Mutating a nanobody against a phage terminase small subunit

The nanobody covered a largely acidic, helical surface and an adjoining loop on the phage terminase small subunit from Aureliella helgolandensis. All structures, and whether each change helped or hurt binding, were computed and never checked by measurement.

Target sequence: MSNLKAKTEAKLAEPKTLDETNILSGADILTADKLRAVPVVTHEWKAGSQVYVAELTADERDELEQSWGDYKRERDEEDGIGFRAWCAAYCICDASRNRTFIGRQVEAAETIGKKRGKTASRIFNTAARINGLTKADIDELEKN

Starting nanobody, numbered sequentially along its chain: EVQLVESGGGLVQAGGSLRLSCVASGITGDLILMAWYRQPPGNERDWVATIYRDKTYYADSVKGRFTVSRDNAKNTLYLQMNSLEPEDTATYYCWDRLRRIWGQGTLVTVSS

Folding the sequences together gives this model.
């Protein structure tokens, strides 16, 4: 066995508490995450149908929030798109986590905002849960 | 009032290139979320490309052939179209989605 293997195994020694000896290595942190696409039934929109909801990277989460801020700044006061529809439009994806409305989020959010609210809420609630959007986060994003 | 004016359309042979421009006037800020759409003769308007700040997005049919870019100093959106095909024949429109403004369109005709 090479010294590199022994060094790697030592770095992964059994953690017991949240202290400095349990800090992840730089190499561990740089390992790419496996992000989910979570199925959500949409039978109220079409019988037997579903969409997927994407688990976002940190950069995608930042883009979601920034694009919402940009939209709010420029929208007419009579425009009815809310953050829930915006978030749903951003996060809807296929089974391989390819976001469905990339580049067309505003049109998608308008359409979703006009659909049956139970289904749109199910999609949003899934997106919020898997992406760690707390009630406080949502309240802040919905503030004018 | 904000206005968008497209230019650069014309007749080109298959395999050729064109660069479309969309000049925005009357804006008070940057072009943040801009898109190109196209309407083939007798058909519905289709999404082509979007630029959001420093990120670009493309319809599958144009990936690798078309490039969207922006020059905020000139308030201008560009669409570089390479390897043009007859199926690219359409009236091309720029769209400022945040301000909800369409341009008037510029016709692109690709002959075989």
């Amino acid at each position: 066995m090479s010294n590199l293997k022994a060094k790697t195994e030592a770095k992964l020694a059994e953690p017991k508490t949240l202290d400095e000896t349990n800090i992840l290595s730089g190499a561990d942190i740089l390992t790419a995450d496996k992000l989910r696409a979570v199925p959500v039934v949409t039978h109220e929109w079409k019988a037997g149908s579903q969409v997927y909801v994407a688990e976002l990277t940190a950069d995608e989460r930042d883009e979601l929030e920034q694009s919402w801020g940009d939209y709010k700044r420029e929208r007419d006061e009579e425009d009815g798109i809310g953050f829930r529809a915006w978030c749903a439009a951003y996060c809807i994806c296929d089974a391989s986590r390819n976001r469905t409305f990339i580049g067309r989020q505003v049109e998608a959010a308008e359409t979703i905002g006009k659909k049956r609210g139970k289904t749109a809420s199910r999609i949003f609630n899934t997106a919020a849960r898997i992406n760690g959007l707390t009630k406080a986060d949502i309240d802040e994003l919905e503030k004018n | 009032e904000v206005q968008l004016v497209e230019s650069g359309g014309g007749l080109v042979q298959a395999g050729g290139s064109l660069r479309l421009s969309c000049v925005a006037s009357g804006i008070t800020g940057d072009l943040i979320l801009m898109a190109w759409y196209r309407q083939p003769p007798g058909n519905e308007r289709d999404w082509v490309a979007t630029i959001y700040r420093d990120k670009t997005y493309y319809a599958d049919s144009v990936k690798g052939r078309f490039t969207v870019s922006r020059d905020n100093a000139k308030n201008t959106l560009y669409l570089q179209m390479n390897s043009l095909e007859p199926e690219d024949t359409a009236t091309y429109y720029c769209w400022d989605r945040l301000r909800r403004i369409w341009g008037q369109g510029t016709l692109v005709t690709v002959s075989s």

The first variant carried R53H in CDR2, where Arg53 lay against the target's Gln66 and formed a salt bridge with Asp70, near the like-charged Arg73. It was a poorer predicted binder than the start and could not be placed reliably. Histidine, shorter and mostly neutral, probably could not sustain the bridge.

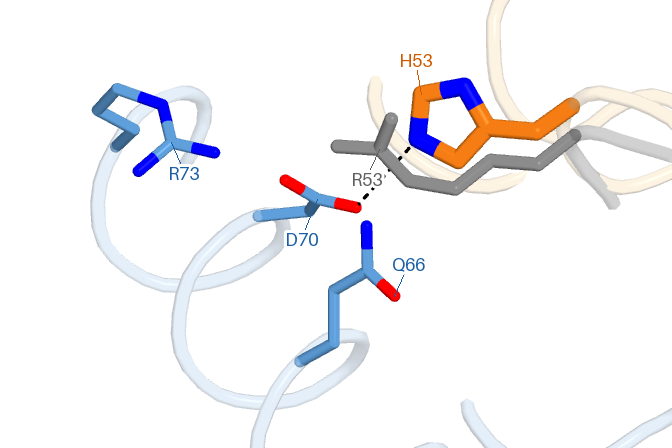
R53H near the target's Gln66, Asp70 and Arg73, with the old side chain gray, the new one orange and target residues blue. In every panel, a dashed line is a polar contact in that particular model; the discussion ignores those that don't recur across predictions.

R99Y replaced a CDR3 arginine that only grazed the target's Glu74. The result was a poorer predicted binder with an uncertain position. So faint a contact did not explain the loss.

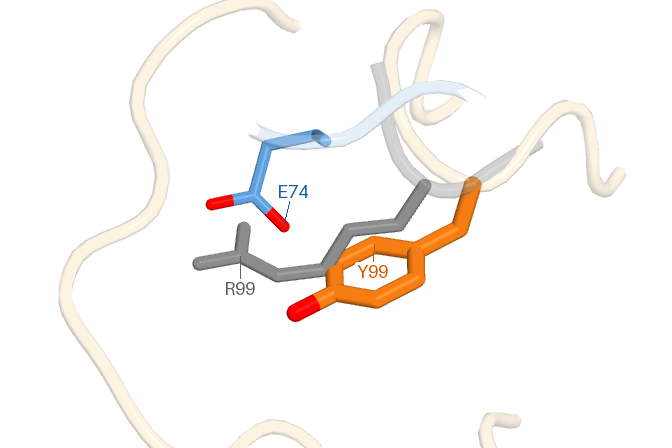
R99Y near the target's Glu74.

R53S returned to the arginine paired with the target's Asp70. This variant was a far poorer predicted binder, with no dependable placement, again suggesting that arginine's reach and charge mattered.

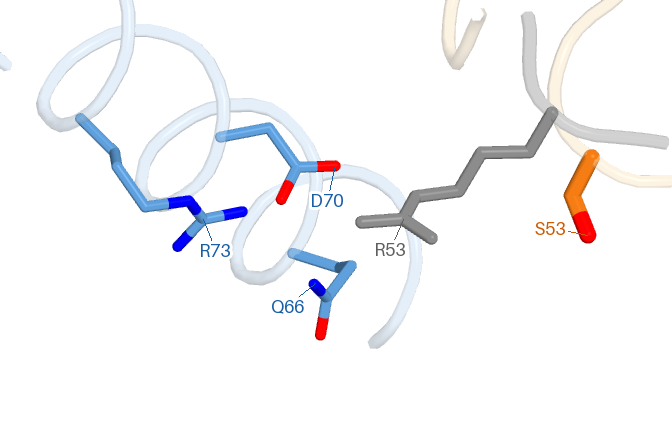
R53S near the target's Gln66, Asp70 and Arg73.

L33W, Y52S and K55A came together. In CDR1, Leu33 brushed the target's Val106. In CDR2, Tyr52 rested on the target's Glu63, Ser67 and Asp70, hydrogen bonding to Asp70 and the Ser67 backbone, while Lys55 formed a salt bridge with Glu63. The combination made a far poorer predicted binder whose position was unresolved. Losing the ring and the charge was a plausible cause, though no mutation was isolated.

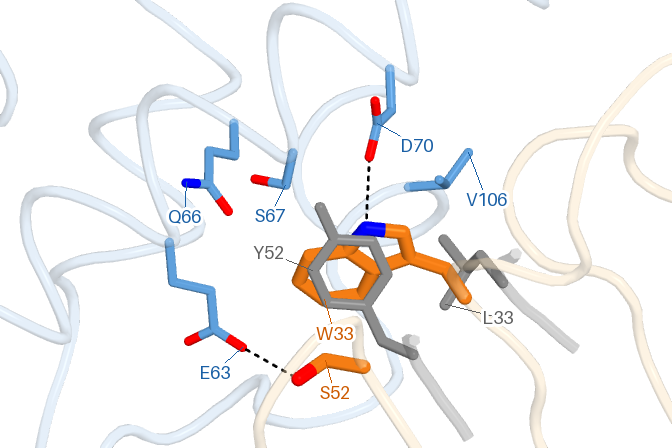
Y52S and L33W near the target's Glu63, Ser67, Asp70 and Val106.

Y57Q changed a CDR2 tyrosine that hydrogen bonded to the target's Glu63 and lay over its loop at Ile102 and Gly103. A far poorer predicted binder resulted, with no trustworthy pose. Glutamine can form hydrogen bonds, so the missing feature was probably the broad ring spanning helix and loop.

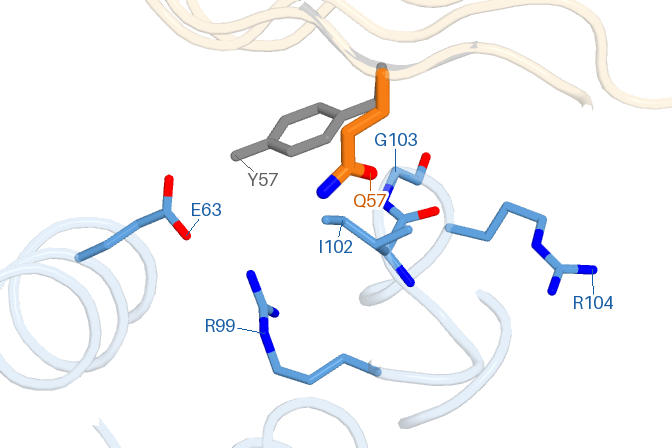
Y57Q laid onto the earlier design's pose, near the target's Glu63, Ile102 and Gly103.

R53S and Y57G together replaced the arginine facing the target's Asp70 and the tyrosine covering its loop. The variant was a far poorer predicted binder and lacked a clear placement, in keeping with the single mutations at both positions.

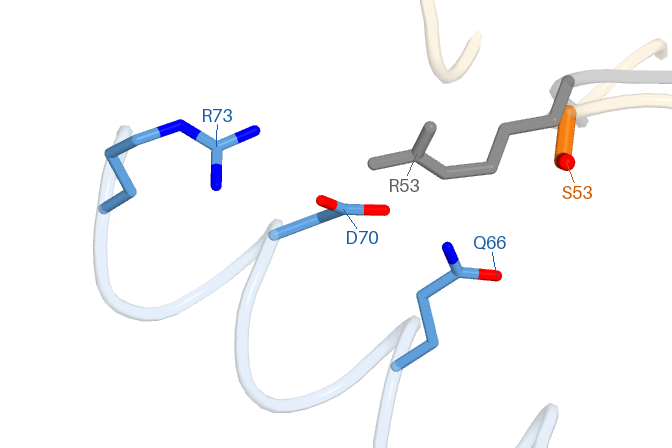
R53S laid onto the earlier design's pose, near the target's Gln66, Asp70 and Arg73.

R53S was next paired with R99K, altering the arginines beside the target's Asp70 and Glu74. This gave a poorer predicted binder, again of uncertain position. Loss of the salt bridge likely contributed, but the contacts did not show why the drop was milder than with R53S alone.

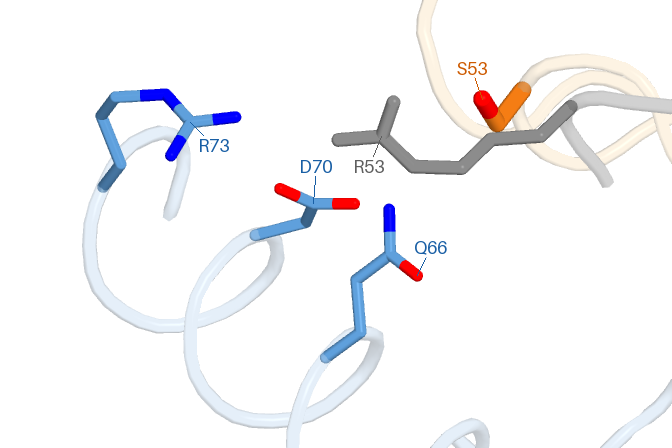
R53S beside the target's Gln66, Asp70 and Arg73.

W95N exchanged a CDR3 tryptophan that scarcely reached the target's Glu107 for a small polar residue. It was a far better predicted binder and replaced the start as the best design so far. Asn95 made no persistent target contact, but the binder's Arg100 gained a hydrogen bond to the target's Tyr71. Removing the bulky ring may have let CDR3 settle differently.

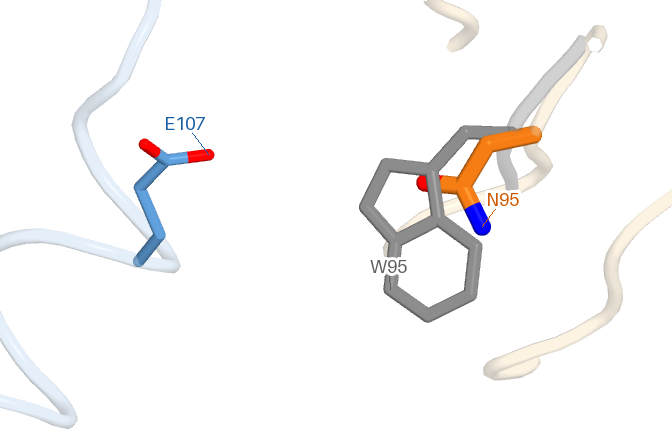
W95N near the target's Glu107.

On that background, R53T and L98E changed the partner of the target's Asp70 and a CDR3 leucine lying against its Asp70, Tyr71 and Glu74. The variant was a far poorer predicted binder and could not be positioned with confidence. Removing a positive charge while adding a negative one probably suited this acidic helix badly.

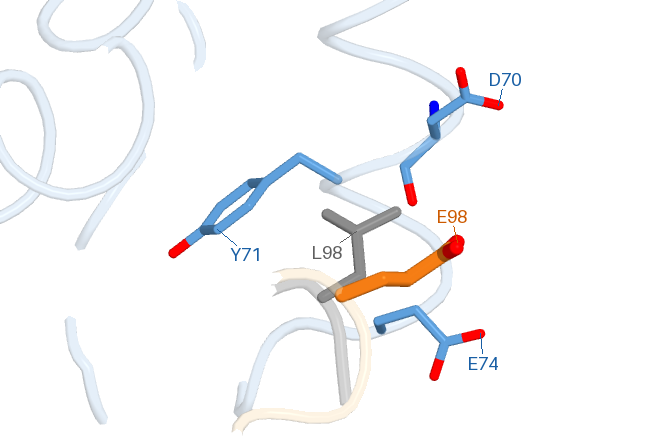
L98E laid onto the earlier design's pose, near the target's Asp70, Tyr71 and Glu74.

I32V, Y52R and R53H all altered neighbors of the target's Asp70: Ile32 of CDR1 leaned on it, Tyr52 hydrogen bonded to it, and Arg53 paired with its charge. Together they produced a far poorer predicted binder with no reliable pose. An arginine at position 52 apparently could not make up for the combined losses.

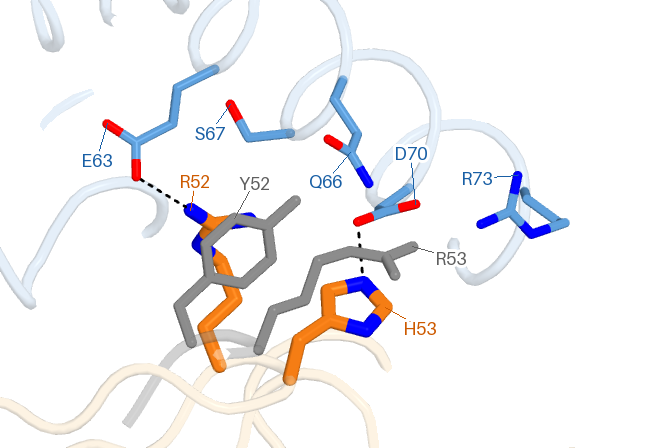
Y52R and R53H near the target's Glu63, Gln66, Ser67, Asp70 and Arg73.

Another variant combined Y52W, R97Y and R100K. In the best design so far, Tyr52 held the target's Ser67 and Asp70, Arg97 skimmed its Val106 and Glu107, and Arg100 bonded to its Tyr71 and formed salt bridges with Asp79 and Glu110. The variant was a roughly equal predicted binder and was not kept. Trp52 lay along the target's Glu63, Gln66 and Ser67 and still hydrogen bonded to Asp70, Tyr97 met its Val106, and Lys100 retained the salt bridges. Preserving the chemistry at positions 52 and 100 may have been enough, though gains and losses could have cancelled.

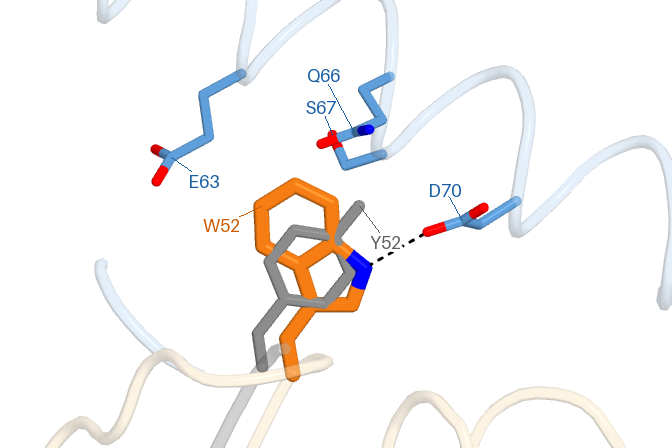
Y52W near the target's Glu63, Gln66, Ser67 and Asp70.

K55R and R100K swapped basic residues. Lys55 had paired with the target's Glu63, and Arg100 with its Tyr71, Asp79 and Glu110. This was a better predicted binder and became the best design so far. Arg55 kept the bridge to Glu63 and also pressed against it, Lys100 bridged only to Glu110, and the binder's Arg97 regained a salt bridge with the target's Glu107. Arginine's broader charged group may have fitted position 55 better, but neither mutation was tested alone.

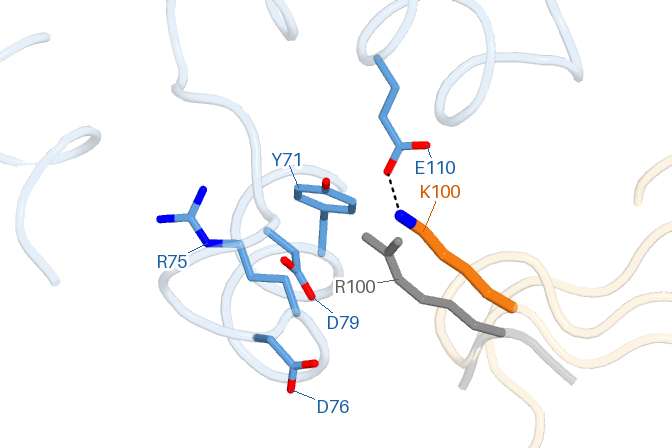
R100K near the target's Tyr71, Asp79 and Glu110.

L33F, R97P and R99K followed. Leu33 and Arg99 made only glancing contact with the target's Val106 and Glu74, respectively, while Arg97 bridged to its Glu107. The outcome was a better predicted binder, and all three mutations were carried forward. Phe33 nestled against the target's Trp86 and Val106, and the binder's Pro97 and Leu98 also met Val106. Leu98 left the target's Asp70, Tyr52 and Arg53 lost contact with its Gln66, and Ile32 and Asp30 approached its Glu74, the latter bringing like charges together. Fuller coverage of the hydrophobic patch probably outweighed the costs.

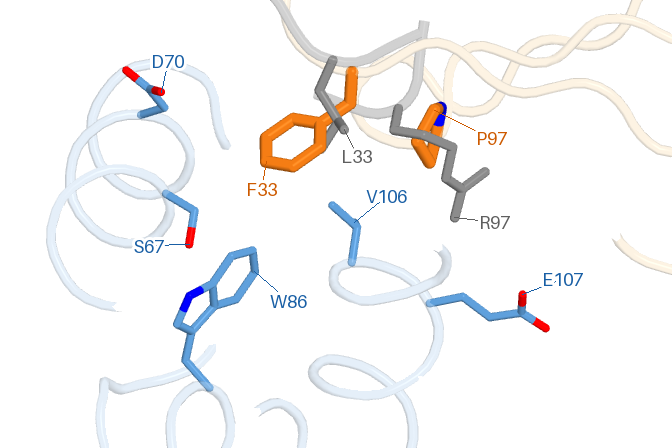
L33F and R97P near the target's Trp86, Val106 and Glu107.

F33E, Y52T and K100N replaced the ring on the target's Trp86 and Val106, the ring along its Glu63, Ser67 and Asp70, and the lysine paired with its Glu110. They made a poorer predicted binder. Neither Glu33 nor Thr52 held a lasting contact, and Arg55 lost a salt bridge with the target's Asp59. Asn100 and the backbone of Pro97 and Leu98 engaged the target's Arg75, which seemingly did not compensate.

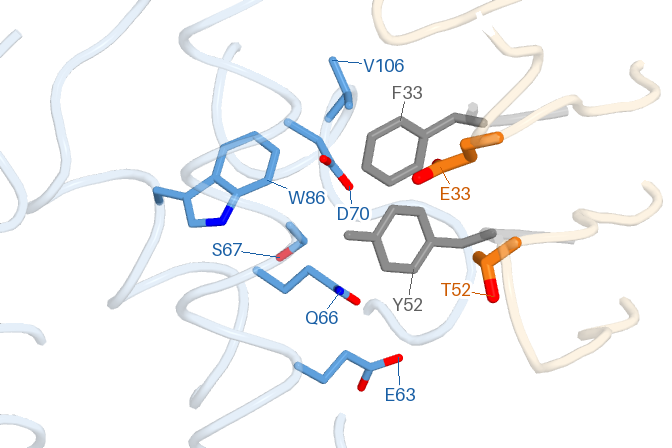
Y52T and F33E near the target's Glu63, Ser67, Asp70, Trp86 and Val106.

R53P, R55I and Y57S changed the CDR2 residues that bridged to the target's Asp70, Asp59 and Glu63 and covered its Ile102 and Gly103. This variant was a far poorer predicted binder. Pro53 and Ile55 touched the target's Asp70 and Glu63 without pairing charges, and Ser57 hardly reached the loop. Tyr52 lost its hydrogen bonds, although Phe33 gained contact with the target's Asp70 and Tyr71. The polar network of CDR2 appeared to have come apart.

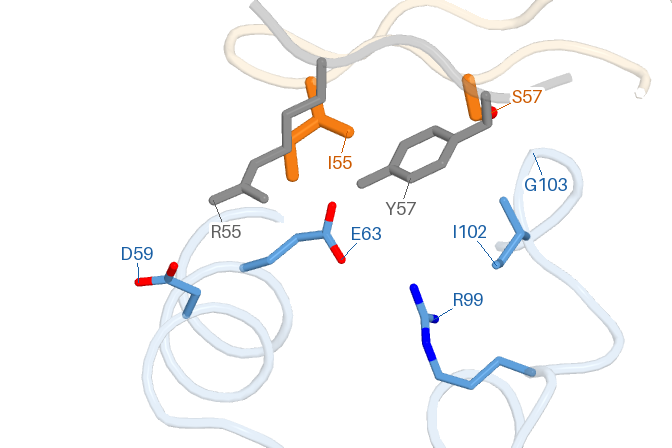
Y57S and R55I near the target's Asp59, Glu63, Ile102 and Gly103.

The best design overall carried L33F, K55R, W95N, R97P, R99K and R100K. It was a far better predicted binder than the start, with a confidently modelled interface.

Final sequence: EVQLVESGGGLVQAGGSLRLSCVASGITGDLIFMAWYRQPPGNERDWVATIYRDRTYYADSVKGRFTVSRDNAKNTLYLQMNSLEPEDTATYYCNDPLKKIWGQGTLVTVSS

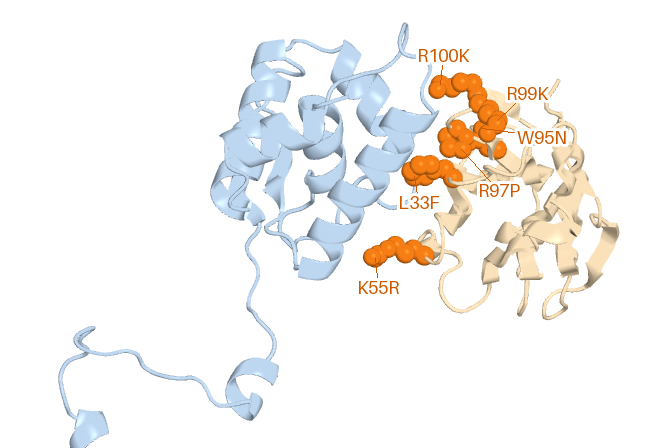
The final complex, with the target pale blue, the binder pale orange and side chains that differ from the start as orange spheres.

Against this target, the predictions favored positive side chains facing the acidic helices: binder Arg53 at the target's Asp70, Arg55 at its Asp59 and Glu63, and a basic residue at position 100 near its Glu110. They also favored aromatic hydrogen bond donors, with Tyr52 (or possibly tryptophan) along the helix and Tyr57 over the loop. The binder's Trp47 and Thr50 on that loop, and Tyr37 at the target's Glu107, supported the interface but were never varied.

The models preferred asparagine to tryptophan at binder position 95 and, as a group, nonpolar Phe33, Pro97 and Leu98 around the target's Val106. They disfavored shortening or neutralizing the binder's Arg53, removing the rings at positions 52 and 57, and combinations that put acidic side chains at positions 33 or 98.